# Side-chain recognition at an antibody interface with ribosomal protein bL21

The target was large ribosomal subunit protein bL21.

Target sequence: MYAIVRSGGRQHKVAVGDIVEVDKISTGKVGDTVELSTLLVVDGDAVTSDPWVLAGIKVQAEIVDHHKGQKIDILRYKNKTGYRRRQGHRQQYTAIKVTEIPAAAK

Starting antibody Fv, with VH and VL each numbered sequentially: VH: EVQLVQSGAEVKKPGASVKVSCKASGYTFTGHDMHWVRQAPGQGLEWIGGIDPEYGIIYYRRKFQGRVTMTADTSTSTVYMELSSLRSEDTAVYYCARVSRDEESEVFFLDYWGQGTLVTVSS VL: DVQVTQSPSSLSASVGDRVTITCRSSQSLEDSDWGDSLSWYLHKPGKAPQLLIYDISNRASGVPDRFSGSGSGTDFTLTISSLQPEDFATYYCLQDTKDSLTFGQGTKVEIK

Predicted structure:
Amino acid sequence: MYAIVRSGGRQHKVAVGDIVEVDKISTGKVGDTVELSTLLVVDGDAVTSDPWVLAGIKVQAEIVDHHKGQKIDILRYKNKTGYRRRQGHRQQYTAIKVTEIPAAAK
Amino acid sequence: EVQLVQSGAEVKKPGASVKVSCKASGYTFTGHDMHWVRQAPGQGLEWIGGIDPEYGIIYYRRKFQGRVTMTADTSTSTVYMELSSLRSEDTAVYYCARVSRDEESEVFFLDYWGQGTLVTVSS
Amino acid sequence: DVQVTQSPSSLSASVGDRVTITCRSSQSLEDSDWGDSLSWYLHKPGKAPQLLIYDISNRASGVPDRFSGSGSGTDFTLTISSLQPEDFATYYCLQDTKDSLTFGQGTKVEIK
């Protein structure tokens, strides 16, 4: 059984027990519960794709870590004076552990 | 101008549910998370959780697990928080607050707040 | 969870007084991978809370110069240089770290 969920413009295939990296969840903290909107649920041959049924299905997860990815260079301008600097940028991620994929009723 | 307007006061019995709304205006609704914070009588502020209205991602403190639900309606720019299995200690003023991020420092803060919704739980 | 303690819990002051409120955290505030910060809010009964200071020392838009924030590590201070009639309120710090989003218990500033 797995689900397809969306976070930060990306889709993730998840099963219970998976640890998944998603884009940073704003001010979420380690130990917080996260609920993700579901795009698809697959349980053997049973596929749930009806948006009305899926609206009632939230994949449950727990935040287990936050970290930054590999450093990339970005160019920024500061003020209208033409001041510029190169700033190292690391994409921020939240690691979540999937704890439950609710089944459709029955 | 940014405004957050909440639904009116509610009186509930223990075991019931309450759903509080927060209608946002004056900014791009999907560009900011919305937080919920409450204040019980004689107590300080307590953070409950938040929602990313763009992707429908909900996050909340473990103590509320099984009891809190949040939704966002982008067509009306409205966030809802529902708290179920109410107890007397859930009596509080509930606030919605908009999350903003400073571009340079990337820190988050709660820059605009709703007027608050009093929820009273009494038997 | 991280504990955030404000001191004092309440104080009495007169218009024109200098007021200092401290916020102490059980966890040091460090800018590691998360961008740790501390903010200050003002709250009057029956009104929405109002952001005063973000990221330790930055005044929010429209906040008067008499409000200032400082601190590092575990200890942070909000200072009101000359208290005004509209400043009688409860003040809260909010700590935002990798592991914590926690309000202090509040400091009530009352008229003497």

However plausible they seem, the structures and binding effects described here were computed, not measured.

## VL CDR3 and VH CDR2

The first candidate combined VH Y59E/VL S100Y. In the starting design, VH Y59 lay against target I25 and G28, while VL S100 only grazed target K29. The pair was predicted to come out far behind the starting design. Neither new side chain could be placed reliably. Trading an aromatic ring for a carboxylate beside an isoleucine may have cost nonpolar contact, and tyrosine may have fitted poorly in the serine's place, but the two effects could not be separated.

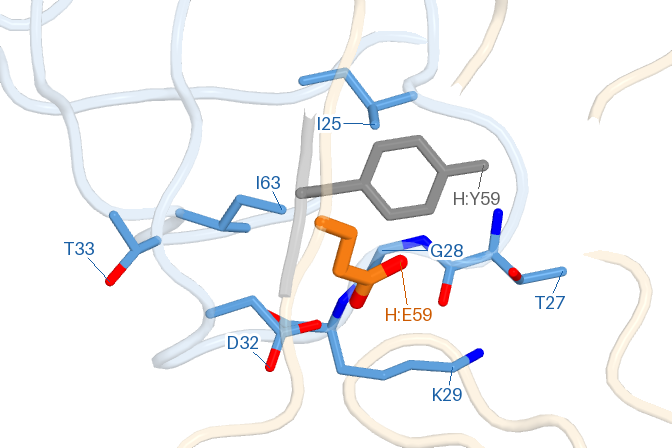
VH Y59E laid onto the earlier design's pose near target I25, G28 and D32, with the old side chain gray, the new one orange and target residues blue. In every panel, a dashed line is a polar contact in that particular model; the description keeps to bonds found in a majority of the models.

The next candidate carried VL S100W alone, replacing the same serine at the fringe of target K29. Its predicted binding fell far short of the starting design's, and no dependable bound arrangement emerged. Since the serine had little direct contact to lose, the likelier explanation was that this part of the loop could not accept a residue of such different shape.

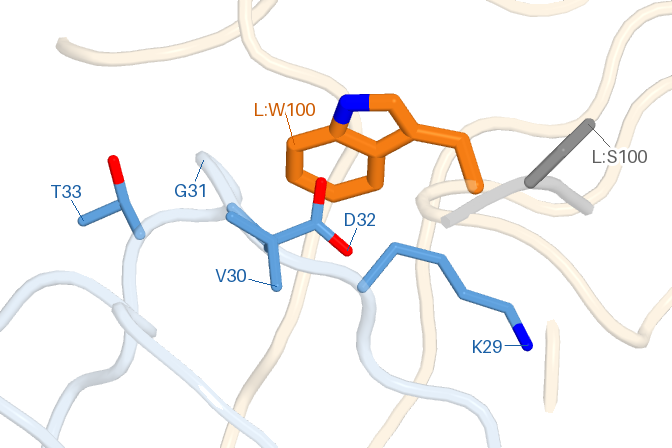
VL S100W laid onto the earlier design's pose, beside target K29, V30 and D32.

VL K98Y replaced a lysine that formed a salt bridge with target D65, rested against target H66 and hydrogen-bonded to that histidine's backbone. With this edit, the hold on the target was expected to weaken greatly. The tyrosine's position remained uncertain. A ring could in principle lie against a histidine, but it carries no positive charge to answer D65, and the loss of that charge on a flexible arm probably mattered.

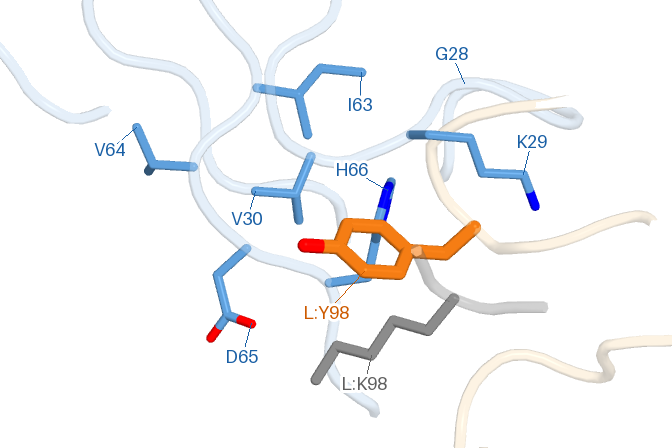
VL K98Y laid onto the earlier design's pose, near target V30, D65 and H66.

VH Y55L/Y59R exchanged two tyrosines. VH Y55 covered target R6, G8 and G9, hydrogen-bonded to the G9 backbone and used its own backbone to bond with target S37. VH Y59 leaned on target I25 and G28. This candidate was computed to finish far behind the starting design, which remained the best design so far. No trustworthy geometry was obtained. Leucine lacks tyrosine's flat face and hydroxyl, and arginine would bring charge to a largely nonpolar contact, so either edit could have been responsible.

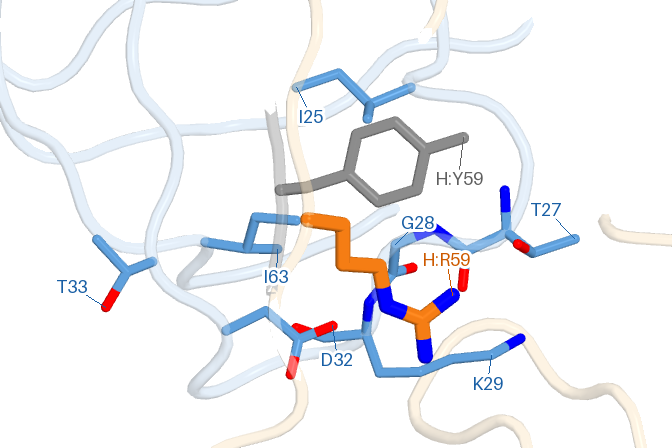
VH Y59R laid onto the earlier design's pose, near target I25, G28 and K29.

## VL CDR1 and its neighbours

VL D33Q removed the charge from an aspartate in marginal contact with target K68, R90 and Q92. In predicted binding, the variant underperformed the best design so far and was set aside. Where the glutamine would sit was unclear. Opposite charges attract even without close contact, so the aspartate may have helped to steady this loop near the target's lysine and arginine in a way that a neutral amide could not.

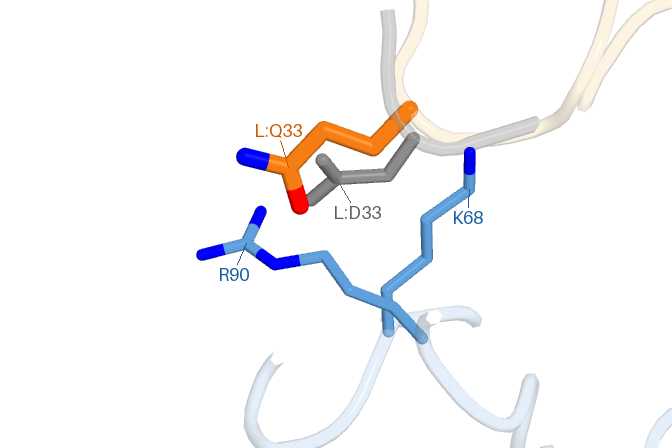
VL D33Q beside target K68 and R90.

VL G35N/D99Y altered a glycine with no lasting target contact and a CDR3 aspartate that merely brushed target K29 and V30. With both edits applied, binding was expected to strengthen, and both were carried forward in the best design so far. VL N35 hydrogen-bonded to target K68, and VL Y99 settled against target V30. Each pairing made chemical sense, since an amide oxygen can accept a hydrogen bond from lysine and a ring can cover valine's methyl groups. The gain could have come from either or both.

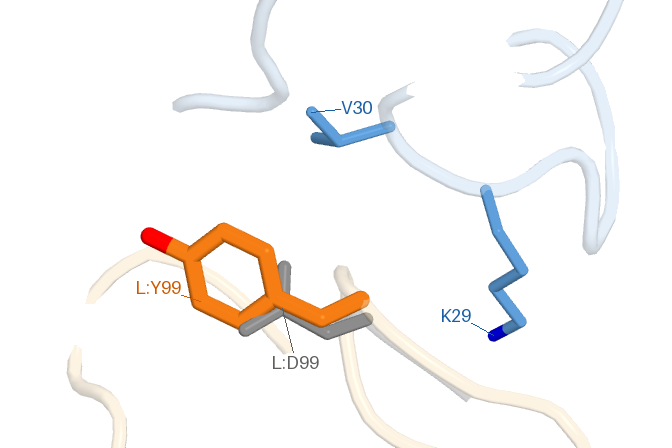
VL D99Y beside target K29 and V30.

On that background, VL W34Y replaced a tryptophan lying against target K24, T27 and H66. The candidate was predicted to come out ahead, and it became the best design so far. The tyrosine gave up close contact with T27, kept K24 and H66, and added a hydrogen bond to target K29. Elsewhere, VH E106 gained a salt bridge with target R76, VL N35 a hydrogen bond to target Q92, and VL K98 contact with target V30. The smaller ring with its polar tip may have let the surrounding loops seat more closely.

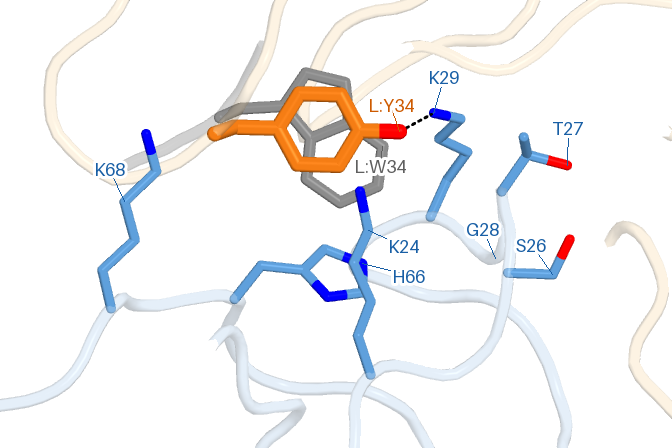
VL W34Y among target K24, T27, K29 and H66.

VL S32E put an acid in place of a serine that skimmed target K68 and R90. The variant's modelled binding roughly paralleled that of the best design so far, and the edit was not kept. The backbone of VL E32 hydrogen-bonded to target R90, and VL D33 gained a hydrogen bond to the backbone of target K68. The new carboxylate formed no salt bridge, which may explain why extra negative charge brought no clear benefit.

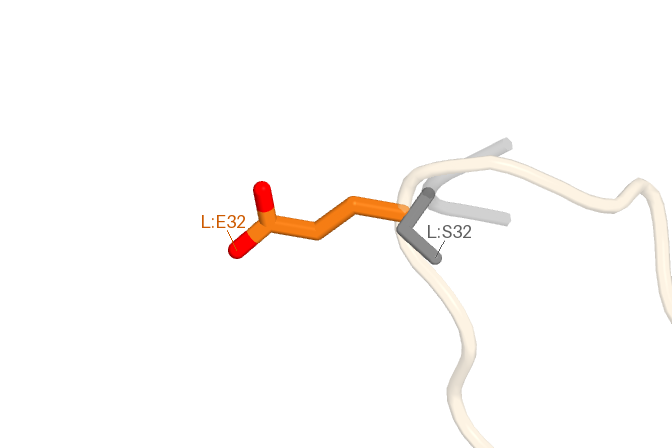
VL S32E, with no target residue close enough to be drawn.

## In and around the CDR3 loops

VL S100P returned to the serine in glancing contact with target K29. Once proline was introduced, binding was predicted to weaken sharply relative to the best design so far, so serine stayed. The complex could not be modelled with confidence. Proline restricts the backbone and removes its amide hydrogen. Together with the tyrosine and tryptophan candidates, this suggested that the loop needed a small residue with an ordinary backbone here, perhaps to position its neighbours around K29.

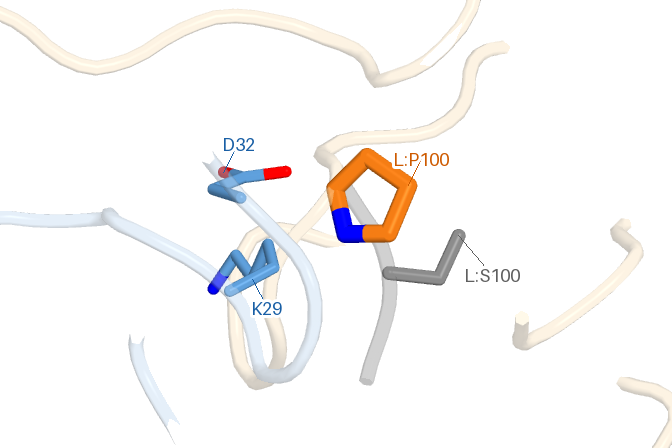
VL S100P laid onto the earlier design's pose, near target K29 and D32.

VH F108M/VL N35G changed a phenylalanine that spanned target K24, S26 and T27, and removed the CDR1 asparagine that hydrogen-bonded to target K68 and Q92. The pair was computed to trail the best design so far and was dropped. Methionine retained only T27, and glycine made no steady contact. VH D33 gained close contact with target S26, but the hydrogen bonds from the VH G56 backbone to target S37 and from VH Y59 to target S26 disappeared, as did the salt bridge between VH E106 and target R76. Losing the ring, the amide or both could have accounted for the decline.

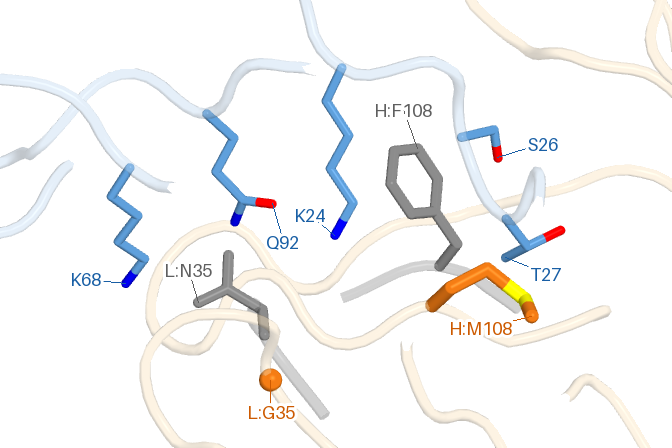
VH F108M/VL N35G with target K24, S26, T27, K68 and Q92.

## VH CDR2 and the target's N-terminal stretch

VH I57T shortened an isoleucine that nestled against target S7, I25 and L36. In predicted binding, this variant outperformed the best design so far and took its place. Threonine made only light contact with target R6, S7, I25, V34, E35 and L36. The backbone hydrogen bond from VH G56 to target S37 was lost, along with the salt bridge from VH E106 to target R76. The contacts therefore did not explain the gain, although a smaller, more polar side chain might have been easier to accommodate beside the target's strand.

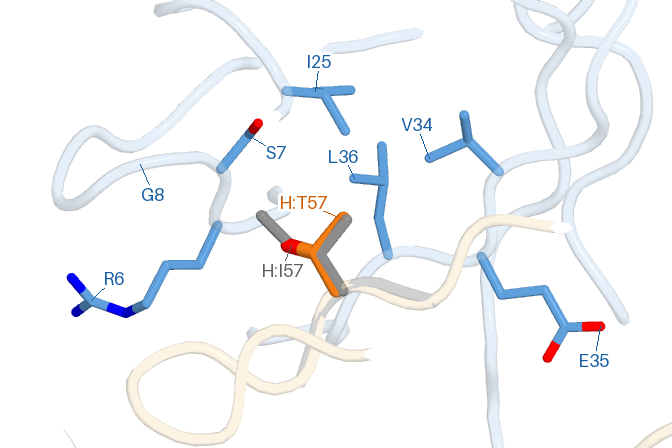
VH I57T near target S7, I25, E35 and L36.

VH Y55M replaced the ring lying across target R6, G8 and G9, at a position whose backbone hydrogen-bonded to target S37. With methionine there, binding was expected to weaken, and the best design so far kept its tyrosine. VH M55 preserved the backbone bond and the contacts with R6 and G9, but lost G8. Glycines leave the target's backbone exposed, and a flat ring probably covered that surface better than a flexible chain.

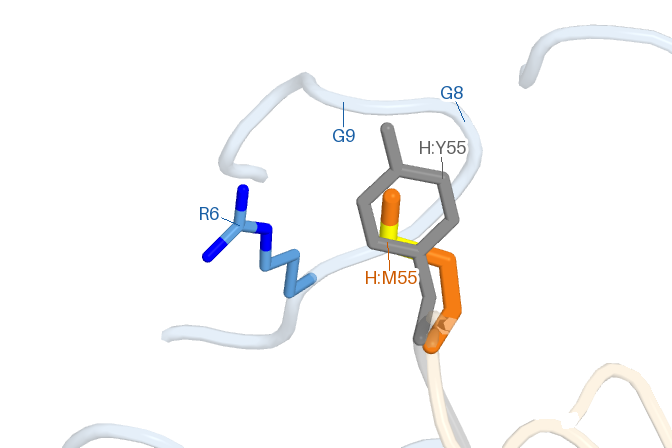
VH Y55M beside target R6, G8 and G9.

VH Y55Q/F108W changed the same tyrosine over target R6, G8 and G9, together with the CDR3 phenylalanine, which now rested on target S26 and T27. The candidate was predicted to come out behind the best design so far, and neither edit was retained. Glutamine kept R6 and the backbone bond to target S37 but left both glycines, while tryptophan held only T27. Either loss could have contributed. At VH 108, neither a flexible chain nor a larger ring had reproduced phenylalanine's contact with S26.

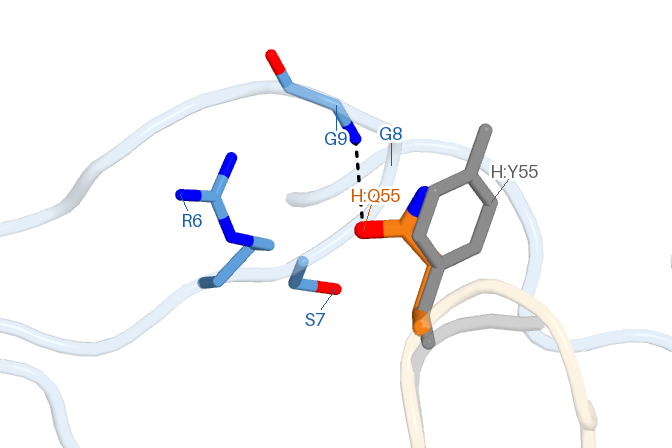
VH Y55Q beside target R6, S7, G8 and G9.

## The rim of VL CDR1

VL S32E was tried again, now in the design carrying VH I57T, where the serine's backbone already hydrogen-bonded to target R90. Its computed binding ran about level with that of the best design so far, and serine was retained. Glutamate kept the same bond, and VL D33 again gained a hydrogen bond to the backbone of target K68. A contact made through the main chain was presumably available to either residue.

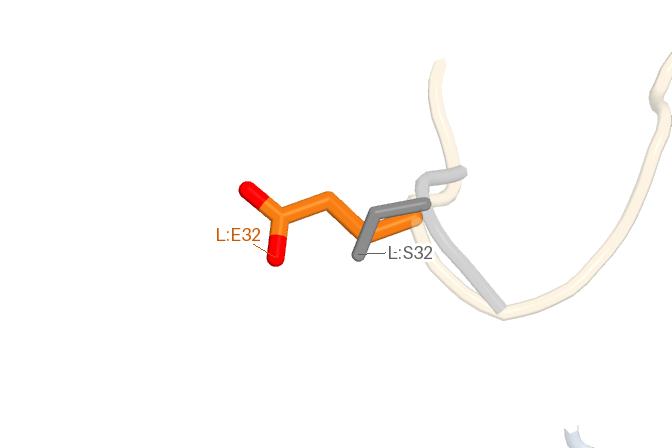
VL S32E, with no target residue near enough to appear.

## The interface as a whole

The best design overall carried VH I57T and VL W34Y/G35N/D99Y. It was predicted to bind far better than the starting design, and its interface was modelled with confidence.

Final sequences: VH: EVQLVQSGAEVKKPGASVKVSCKASGYTFTGHDMHWVRQAPGQGLEWIGGIDPEYGTIYYRRKFQGRVTMTADTSTSTVYMELSSLRSEDTAVYYCARVSRDEESEVFFLDYWGQGTLVTVSS VL: DVQVTQSPSSLSASVGDRVTITCRSSQSLEDSDYNDSLSWYLHKPGKAPQLLIYDISNRASGVPDRFSGSGSGTDFTLTISSLQPEDFATYYCLQDTKYSLTFGQGTKVEIK

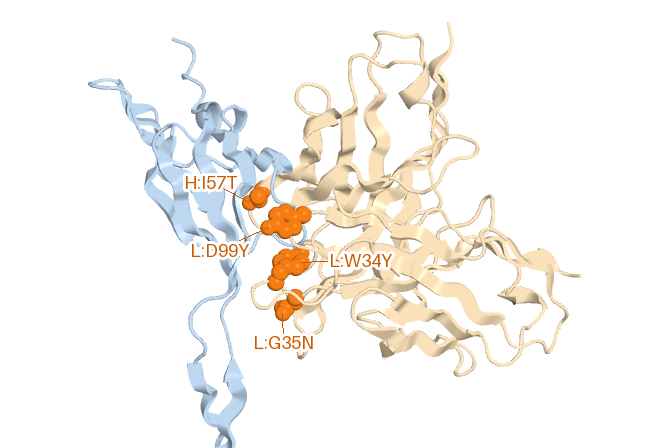
The whole final complex, with the target pale blue, the binder pale orange and the side chains that differ from the start as orange spheres.

On the VH side, the predictions favored a design in which I58 and Y60 paired backbone to backbone with target E35 and T33. VH R61 and R62 formed salt bridges with target D32 and E62, and VH D33 and H35 hydrogen-bonded to target S26 and T27, although none of these positions was varied. Tyrosine was preferred at VH 55, over the target's glycines, and threonine was preferred to isoleucine at VH 57. VH Y59 and F108 appeared worth keeping as aromatic cover for target residues 25 to 28, though each was changed only alongside another edit.

On the VL side, the predictions favored complementary charges, with K98 facing target D65 and D33 facing target R90. They also favored tyrosine at VL 34, whose hydrogen bond to target K29 joined contacts from the unvaried VL D96, T97 and L101. An amide at VL 35, reaching target K68 and Q92, and a ring at VL 99, covering target V30, were supported as a pair.

The predictions argued against replacing VL K98 or D33 with neutral residues, exchanging the VH contact rings for flexible chains, and putting a bulky ring or proline at VL 100, however little its serine touched the target. An additional acid at VL 32 offered no expected advantage.